# Side-chain swaps in a minibinder against the sulfur reduction protein DsrE

The site on the Clostridiaceae bacterium sulfur reduction protein DsrE sets an exposed hydrophobic helix face among loops rich in acidic residues. A binder has to cover the nonpolar surface while accommodating nearby charges and backbone groups that would otherwise bond to water. All structures and binding outcomes described here were predicted by computation, and none was measured.

Target sequence: MVDFEDFYYHNTSSPGIAVSDPIFREKEPDLEVMLAAYDEVRRSGVTVVALSSDAVGVGDEPHGRELMMHFLERVCNHQELPDEVLVYHRGVLLFEKGSKALRFFEILCDMEVVVKACGESLERYGIDLPIRKIRTVSMAEITTSLLRADRVVRP

Starting 64-residue minibinder: SLKAFLLRLNEEYPDGSMPEVIEELREYADDPNNSPEDQRDAEKLRKYFYRRYILEQRAAAAAQ

In silico complex, binder last:
């Protein structure tokens, strides 16, 4: 099984290891890799990340917002990306103009992580979604996603 | 089954490309005749290979 994030970073930063690494050239269609990935996806369940705030924790919002940026960065670089990211209530402030979080949501969308934003919250806080792939959904759909998930991560 | 499909895919496309594997998995995942469990697993597998493909494309562009 190939570590997706280690593959990405080694290819860009470690010439000694990358020079002899057959992974980049001989993986497709490598039956052994396909069967290993098949076994891994069968074991995995649905993981969702729930962002009900623009900050991690309660109180000390400047530090909480800093931790949120670190959390999002680590999610984007994690070997196991979530299936969905659900954003509602004050979480939608992560989409406001100039937010440092926007680059992380672009990465998640590029990697086909499903990002859902609560339409009522967007309207309440006057947020225009800046990323086309982010889906505007009802709180009912967000609730369904939470109830059907095998794992919910709420920072 | 999805496993049987992967074995046949390897036999039919021994020199197949990553885009072809990704497309075949997409078709499998979208086919309602396949079990819901296999469709779910095929979609996860499609994303796994799609993400690797995107990283390879970015690495190739950075080597310019």
């Amino acid at each position: 099984m190939v570590d997706f994030e280690d593959f990405y970073y080694h290819n860009t930063s470690s010439p000694g290891i990358a020079v002899s690494d057959p992974i980049f050239r001989e993986k497709e269609p490598d039956l052994e890799v396909m069967l290993a990935a098949y076994d891994e996806v069968r074991r995995s369940g649905v993981t969702v990340v729930a962002l009900s705030s623009d900050a991690v924790g309660v109180g000390d919002e400047p530090h909480g917002r800093e931790l949120m940026m670190h959390f999002l960065e680590r999610v984007c670089n994690h070997q196991e990306l979530p299936d969905e990211v659900l954003v509602y209530h004050r979480g939608v402030l992560l989409f406001e103009k100039g937010s440092k979080a926007l680059r992380f949501f672009e990465i998640l969308c590029d990697m086909e992580v499903v990002v859902k934003a609560c339409g009522e919250s967007l309207e309440r806080y006057g947020i225009d979604l800046p990323i086309r792939k982010i889906r505007t959904v009802s709180m009912a759909e967000i609730t369904t996603s939470l109830l059907r998930a095998d794992r919910v991560v709420r920072p | 089954s999805l496993k049987a499909f992967l074995l046949r895919l390897n036999e039919e496309y021994p020199d197949g490309s990553m885009p072809e594997v990704i497309e075949e998995l997409r078709e499998y995942a979208d086919d309602p005749n396949n079990s819901p469990e296999d469709q779910r697993d095929a979609e996860k597998l499609r994303k796994y290979f799609y993400r690797r493909y995107i990283l390879e494309q970015r690495a190739a562009a950075a080597a310019q």

Initially, the binder's first helix lay against target L31, L35 and Y38. Its third helix crossed target M34, A37 and V41 and presented basic side chains toward target D110 and E112.

## 1. P14E/L45A

The predicted effect of P14E/L45A was to weaken binding. Binder L45 had rested on target A37, whereas the short alanine only grazed target V41. The new loop glutamate scarcely reached target E28. The binder moved, and its L2 left target Y38. Lost hydrophobic bulk was a plausible cause, although the swaps were not tested separately.

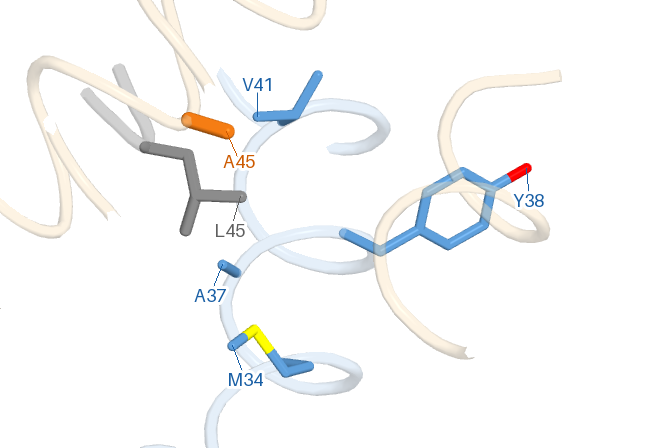
L45A near target M34, A37, Y38 and V41, with the old side chain gray, the new one orange and target residues blue. Each close-up shows one of several predicted models, with close polar atoms joined by dashes; only those that persist from model to model count as bonds in the text.

## 2. F49N/R52L

For F49N/R52L, computed affinity worsened. The ring of binder F49 had covered target M34 and A37, but asparagine only brushed M34. Binder position 52 moved from target F4 to Q79 as the complex rearranged. A small polar amide was probably a poor cover for the nonpolar patch.

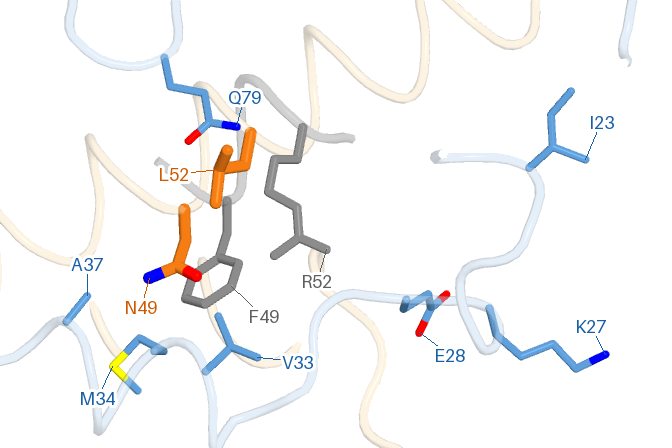
R52L and F49N near target K27, E28, M34, A37 and Q79.

## 3. L6W/N10Q

With L6W/N10Q installed, the design was predicted to be a far inferior binder. Binder L6 had lain against target Y38, and binder N10 against target L31. Both replacements were larger and may have crowded the first helix, but no reliable complex emerged in which to check this.

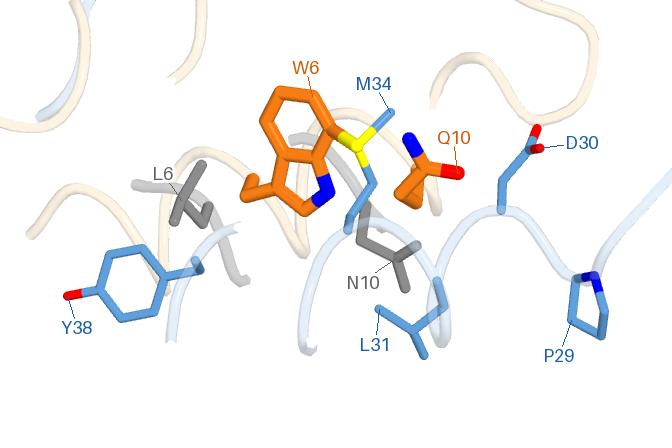
L6W and N10Q near target L31, M34 and Y38.

## 4. L45Y/Y50H

With L45Y/Y50H, the binder was expected to hold the target much less firmly. Binder L45 had contacted target A37, and binder Y50 had leaned on target E112. The mutant could not be placed with confidence. Tyrosine may have been too bulky for the leucine's position, though the histidine could also have contributed.

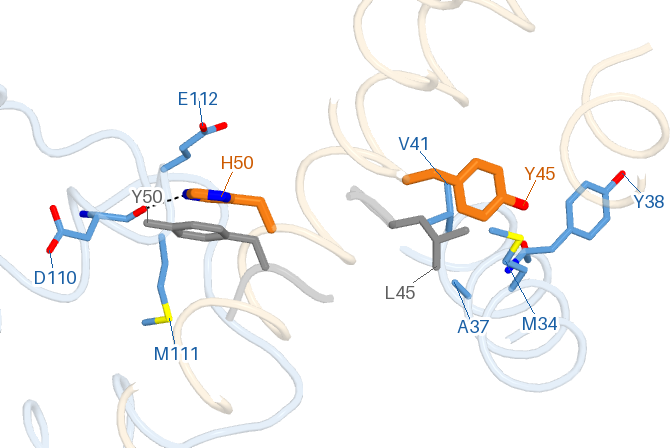
L45Y and Y50H near target A37, Y38, V41 and E112.

## 5. K44R/L55R/A62L

K44R/L55R/A62L strengthened predicted binding. Binder K44 had hydrogen-bonded to target S44 and G45. Arginine still bonded to both, and added a hydrogen bond to the target V41 backbone and a salt bridge with target D83. Binder R55 kept the leucine's contact with target M111 while bonding to the backbone of target H78. Binder L62 only skimmed target H10.

Arginine combines a long nonpolar stem with several hydrogen-bond donors, which probably suited both sites and outweighed the lost salt bridge between binder R58 and target D110. All three swaps were carried forward.

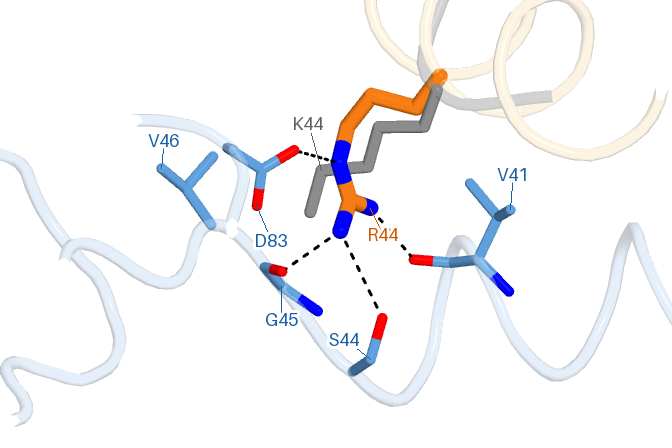
K44R near target V41, S44, G45 and D83.

## 6. R40Y/R58Y

For R40Y/R58Y, modelled affinity fell below that of the best design so far. Binder Y40 settled against target V46, which the arginine had hardly reached. Binder position 58 went from touching target F4 and Y9 to touching F4, F7, Y8 and T12. Binder L45 lost target V41, but the broader aromatic contacts otherwise left the decline unexplained.

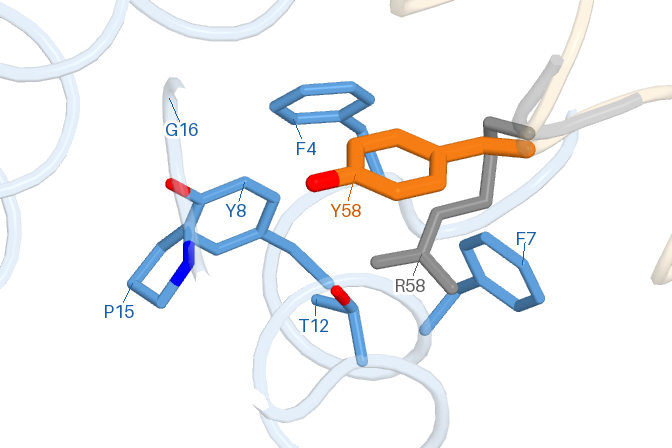
R58Y near target F4, F7, Y8 and T12, with the old binder overlaid on the new pose.

## 7. L2M/R44H/R46N/Y50I

Installing L2M/R44H/R46N/Y50I gave a far poorer binder in the prediction. Binder M2 and I50 preserved the contacts with target Y38 and E112, respectively. Binder H44 still touched target V41 but made none of the arginine's hydrogen bonds or its bridge to target D83. Binder N46 gave up the salt bridge with target E112, and binder E37 and D41 parted from target R42. This broad loss of polar pairing probably drove the decline.

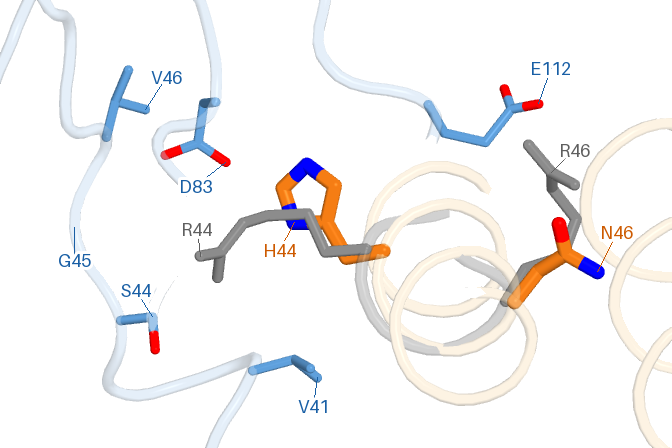
R44H and R46N near target V41, S44, G45, D83 and E112.

## 8. L6R/R46N/R55K/E56Q

With L6R/R46N/R55K/E56Q, the binder's predicted hold was much looser, and no dependable arrangement was found. The swaps put a charge where binder L6 had met target Y38 and again removed the arginine paired with target E112. They also altered binder R55 and E56, which had bonded to the backbones of target H78 and R25, respectively. No single swap could be blamed.

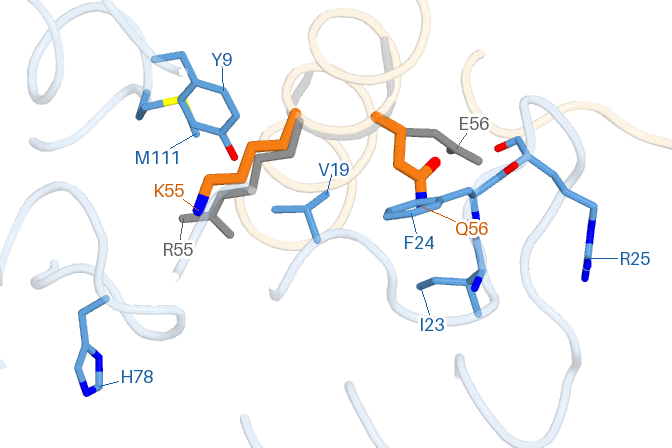
R55K and E56Q near target F24, R25, H78 and M111, with the mutant overlaid on the earlier design's pose.

## 9. L9V/D38N/R51D

What L9V/D38N/R51D did to predicted binding was weaken it sharply. Binder positions 9 and 38 had no stable target contact before or after. Aspartate at binder position 51 stayed against target L81 and M111 but lacked the arginine's hydrogen bond to the M111 backbone. Replacing a donor with a negative charge near target E112 was the likeliest cause.

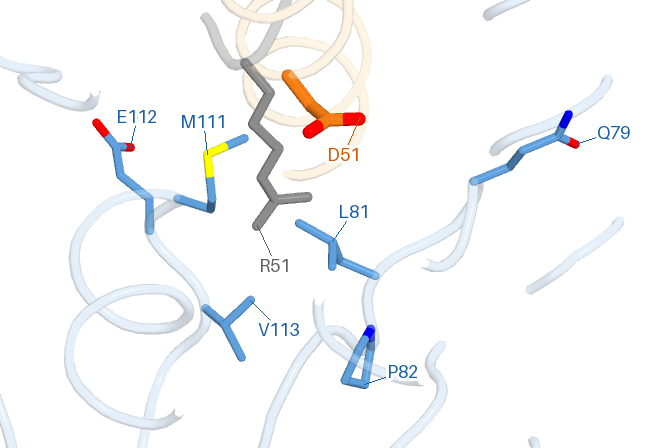
R51D near target L81, M111 and E112.

## 10. L7F/F49Y/R51K

Computed affinity dropped steeply for L7F/F49Y/R51K, which yielded no trustworthy complex. Binder L7 had touched target L31, binder F49 had covered target P29, M34 and A37, and binder R51 had bonded to target M111. Although the swaps looked conservative, a hydroxyl on the nonpolar patch or the loss of arginine's flat donor group could have disturbed the fit, as could the bulkier F7.

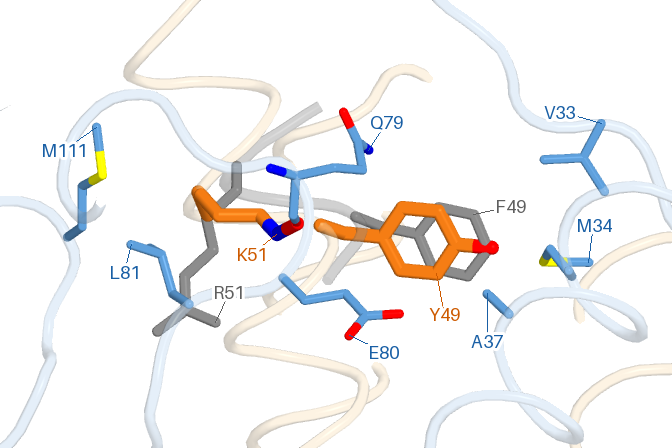
R51K and F49Y near target M34, A37, L81 and M111.

## 11. F49L/R51Q/Y53W/R55Q

With F49L/R51Q/Y53W/R55Q installed, the model indicated an inferior binder. The glutamines preserved the arginines' backbone hydrogen bonds to target M111 and H78, but without positive charge. Binder L49 lost the ring's contacts with target P29, M34 and A37, and binder W53 lost the tyrosine's marginal contact with target M1. The retained bonds may explain why this mutant suffered less than those containing R51D or R51K.

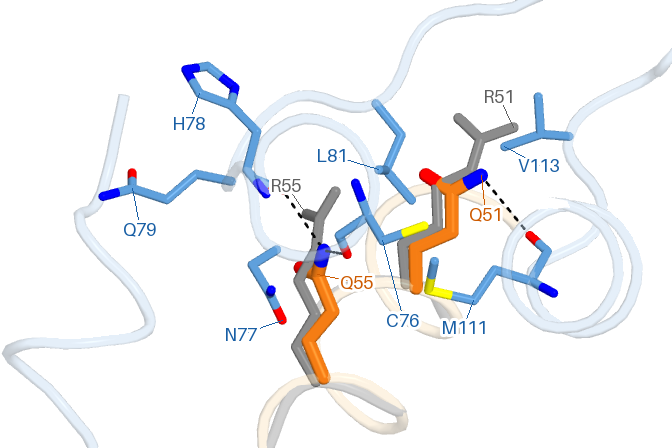
R55Q and R51Q near target H78, L81 and M111, with the old binder overlaid on the new pose.

## 12. L7H/L9I/D30N/R58A

With L7H/L9I/D30N/R58A, the binder was predicted to hold the target more firmly. Binder H7 touched target L35 as well as L31, and binder I9 reached target M34, which the leucine had not. Binder L6 also gained M34 as the binder repositioned. Binder A58 met target F4 and F7 instead of F4 and Y9, while binder position 30 stayed out of contact. Better coverage of target M34 may have supplied the gain. All four swaps were kept.

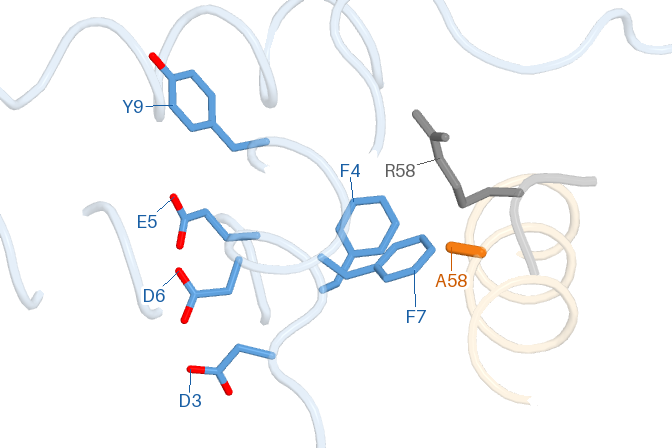
R58A near target F4, F7 and Y9.

## 13. K3M/K47S/F49M

The expected effect of K3M/K47S/F49M was to weaken binding greatly, and the mutant's placement was uncertain. Binder K3 had lain along target L35 and Y38, and binder K47 had bonded to the target E112 backbone, a reach probably beyond serine. Methionine replaced the rigid ring over target P29, M34 and A37. Every mutant lacking binder F49 had fared worse, though each also carried other swaps.

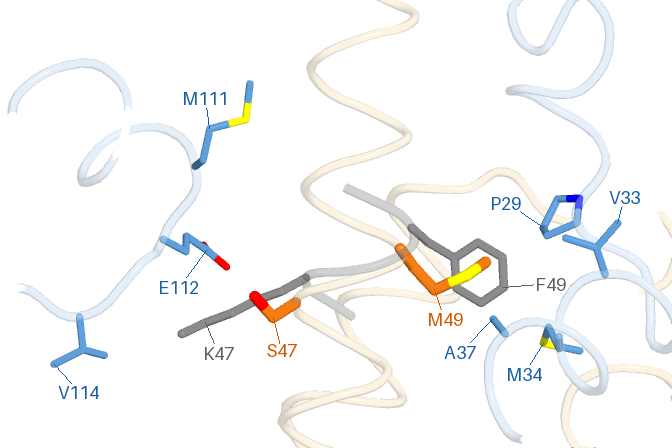
F49M and K47S near target P29, M34, A37 and E112.

## 14. M18Y/E20G

For M18Y/E20G, predicted affinity improved. Tyrosine in the binder's second helix kept the methionine's contact with target P29 and added a hydrogen bond to the target K27 backbone. Binder position 20 made no lasting contact in either form. In the adjusted complex, binder R52 paired with target E26 and binder Y48 gained target V41, while binder R55 and A58 left target F4.

Tyrosine plausibly suited this loop by offering both a ring and a donor, although removing a glutamate may also have helped against an acidic target. Both swaps were retained.

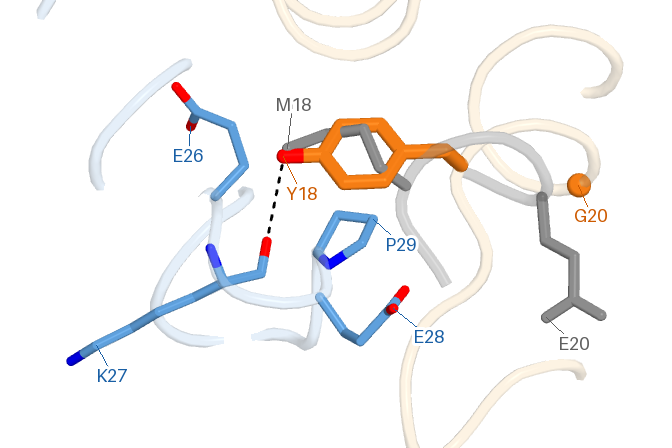
M18Y and E20G near target E26, K27, E28 and P29.

## 15. K3R/N10D

With K3R/N10D installed, the design was a weaker predicted binder than the best design so far. Binder R3 kept target L35 and Y38 and added a salt bridge with target D39. Binder D10 retained the asparagine's contact and backbone hydrogen bond with target L31. These contacts did not explain the loss, though partly burying a carboxylate may have been costly.

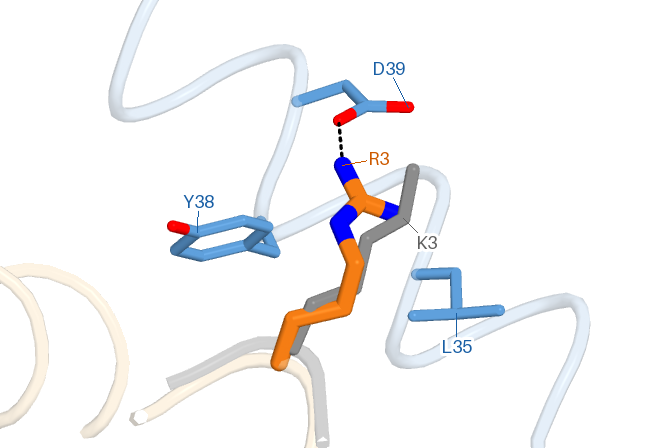
K3R near target L35, Y38 and D39.

## 16. E37R/A59Q/A61L/L62A

With E37R/A59Q/A61L/L62A, the modelled binder held the target less firmly. Binder E37 had formed a salt bridge with target R42, and arginine put a like charge there instead. Binder positions 59 and 61 stayed clear of the target, and position 62 lost a faint contact with target Y9. The bridge from binder R52 to target E26 also disappeared. Charge reversal was the most direct explanation.

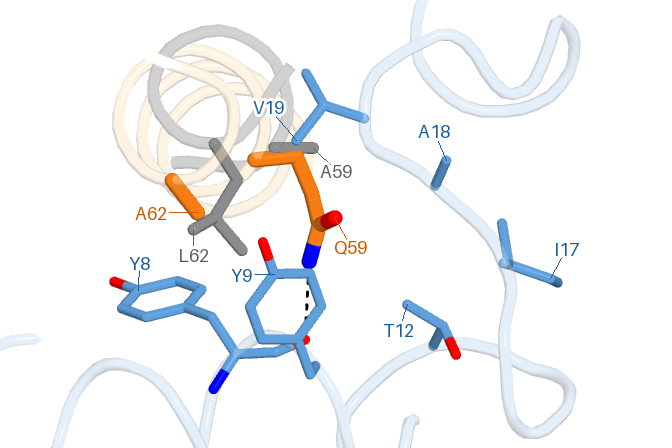
L62A and A59Q near target Y8, Y9 and T12, with the old binder overlaid on the new pose.

## 17. L45I/R52K

L45I/R52K weakened computed binding severely. Binder I45 kept target A37 and Y38 and added V41. Binder K52, despite its charge, lost the arginine's contact and salt bridge with target E26. Binder Y18 also lost its bond to target K27, and binder Y48 left V41. Release of the target's acidic loop probably mattered, although isoleucine's branching may also have strained the helix.

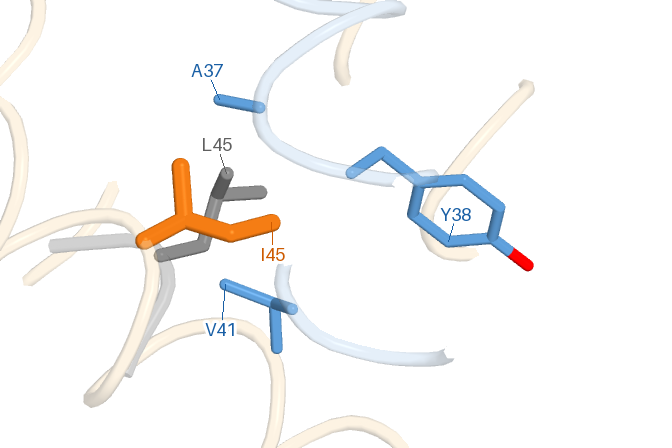
L45I near target A37, Y38 and V41.

## 18. D41Y/Y48W

For D41Y/Y48W, expected affinity worsened. Binder Y41 lay against target V41 and R42 but forfeited the aspartate's salt bridge with R42. Binder W48 covered target A37 and V41, as the tyrosine had. The binder shifted, separating its F49 from target V33 and its R52 from target E26. The added ring surface apparently did not repay the lost charge pairs.

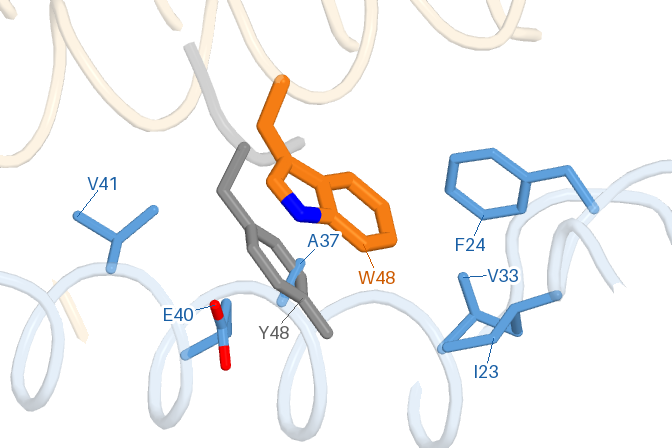
Y48W near target V33, A37, E40 and V41.

## The final design and what the target favored

The best design overall was mutant 14, which combined K44R/L55R/A62L, L7H/L9I/D30N/R58A and M18Y/E20G. It formed a confidently modelled interface and was predicted to bind far better than the starting design.

Final sequence: SLKAFLHRINEEYPDGSYPGVIEELREYANDPNNSPEDQRDAERLRKYFYRRYIREQAAAALAQ

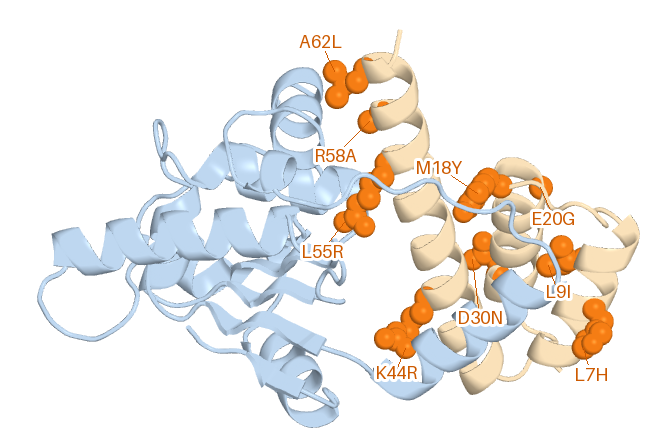
The whole final complex, with the target pale blue, the binder pale orange and side chains that differ from the start as orange spheres.

Because swaps were always made in groups, preferences at single positions remained inferences. The predictions favored a closely fitted hydrophobic center, with binder L6, I9, L45, Y48 and F49 covering target M34, A37, Y38 and V41. Mutants that replaced L6, L45 or F49 all fared worse, whatever the size of the new side chain.

Around that center, the predictions favored long, basic donors: binder R44 for target G45 and D83, R46 and K47 for target E112, and R51 and R55 for the backbone at target M111 and H78. Binder Y18 and R52 held the target loop from E26 to P29, while the acidic binder E37 and D41 matched target R42.

The changes to avoid, on these predictions, were shortening or neutralizing the interface arginines, treating lysine as their equivalent, placing an acid near target E112 or a base against target R42, and adding aromatic bulk at the expense of salt bridges.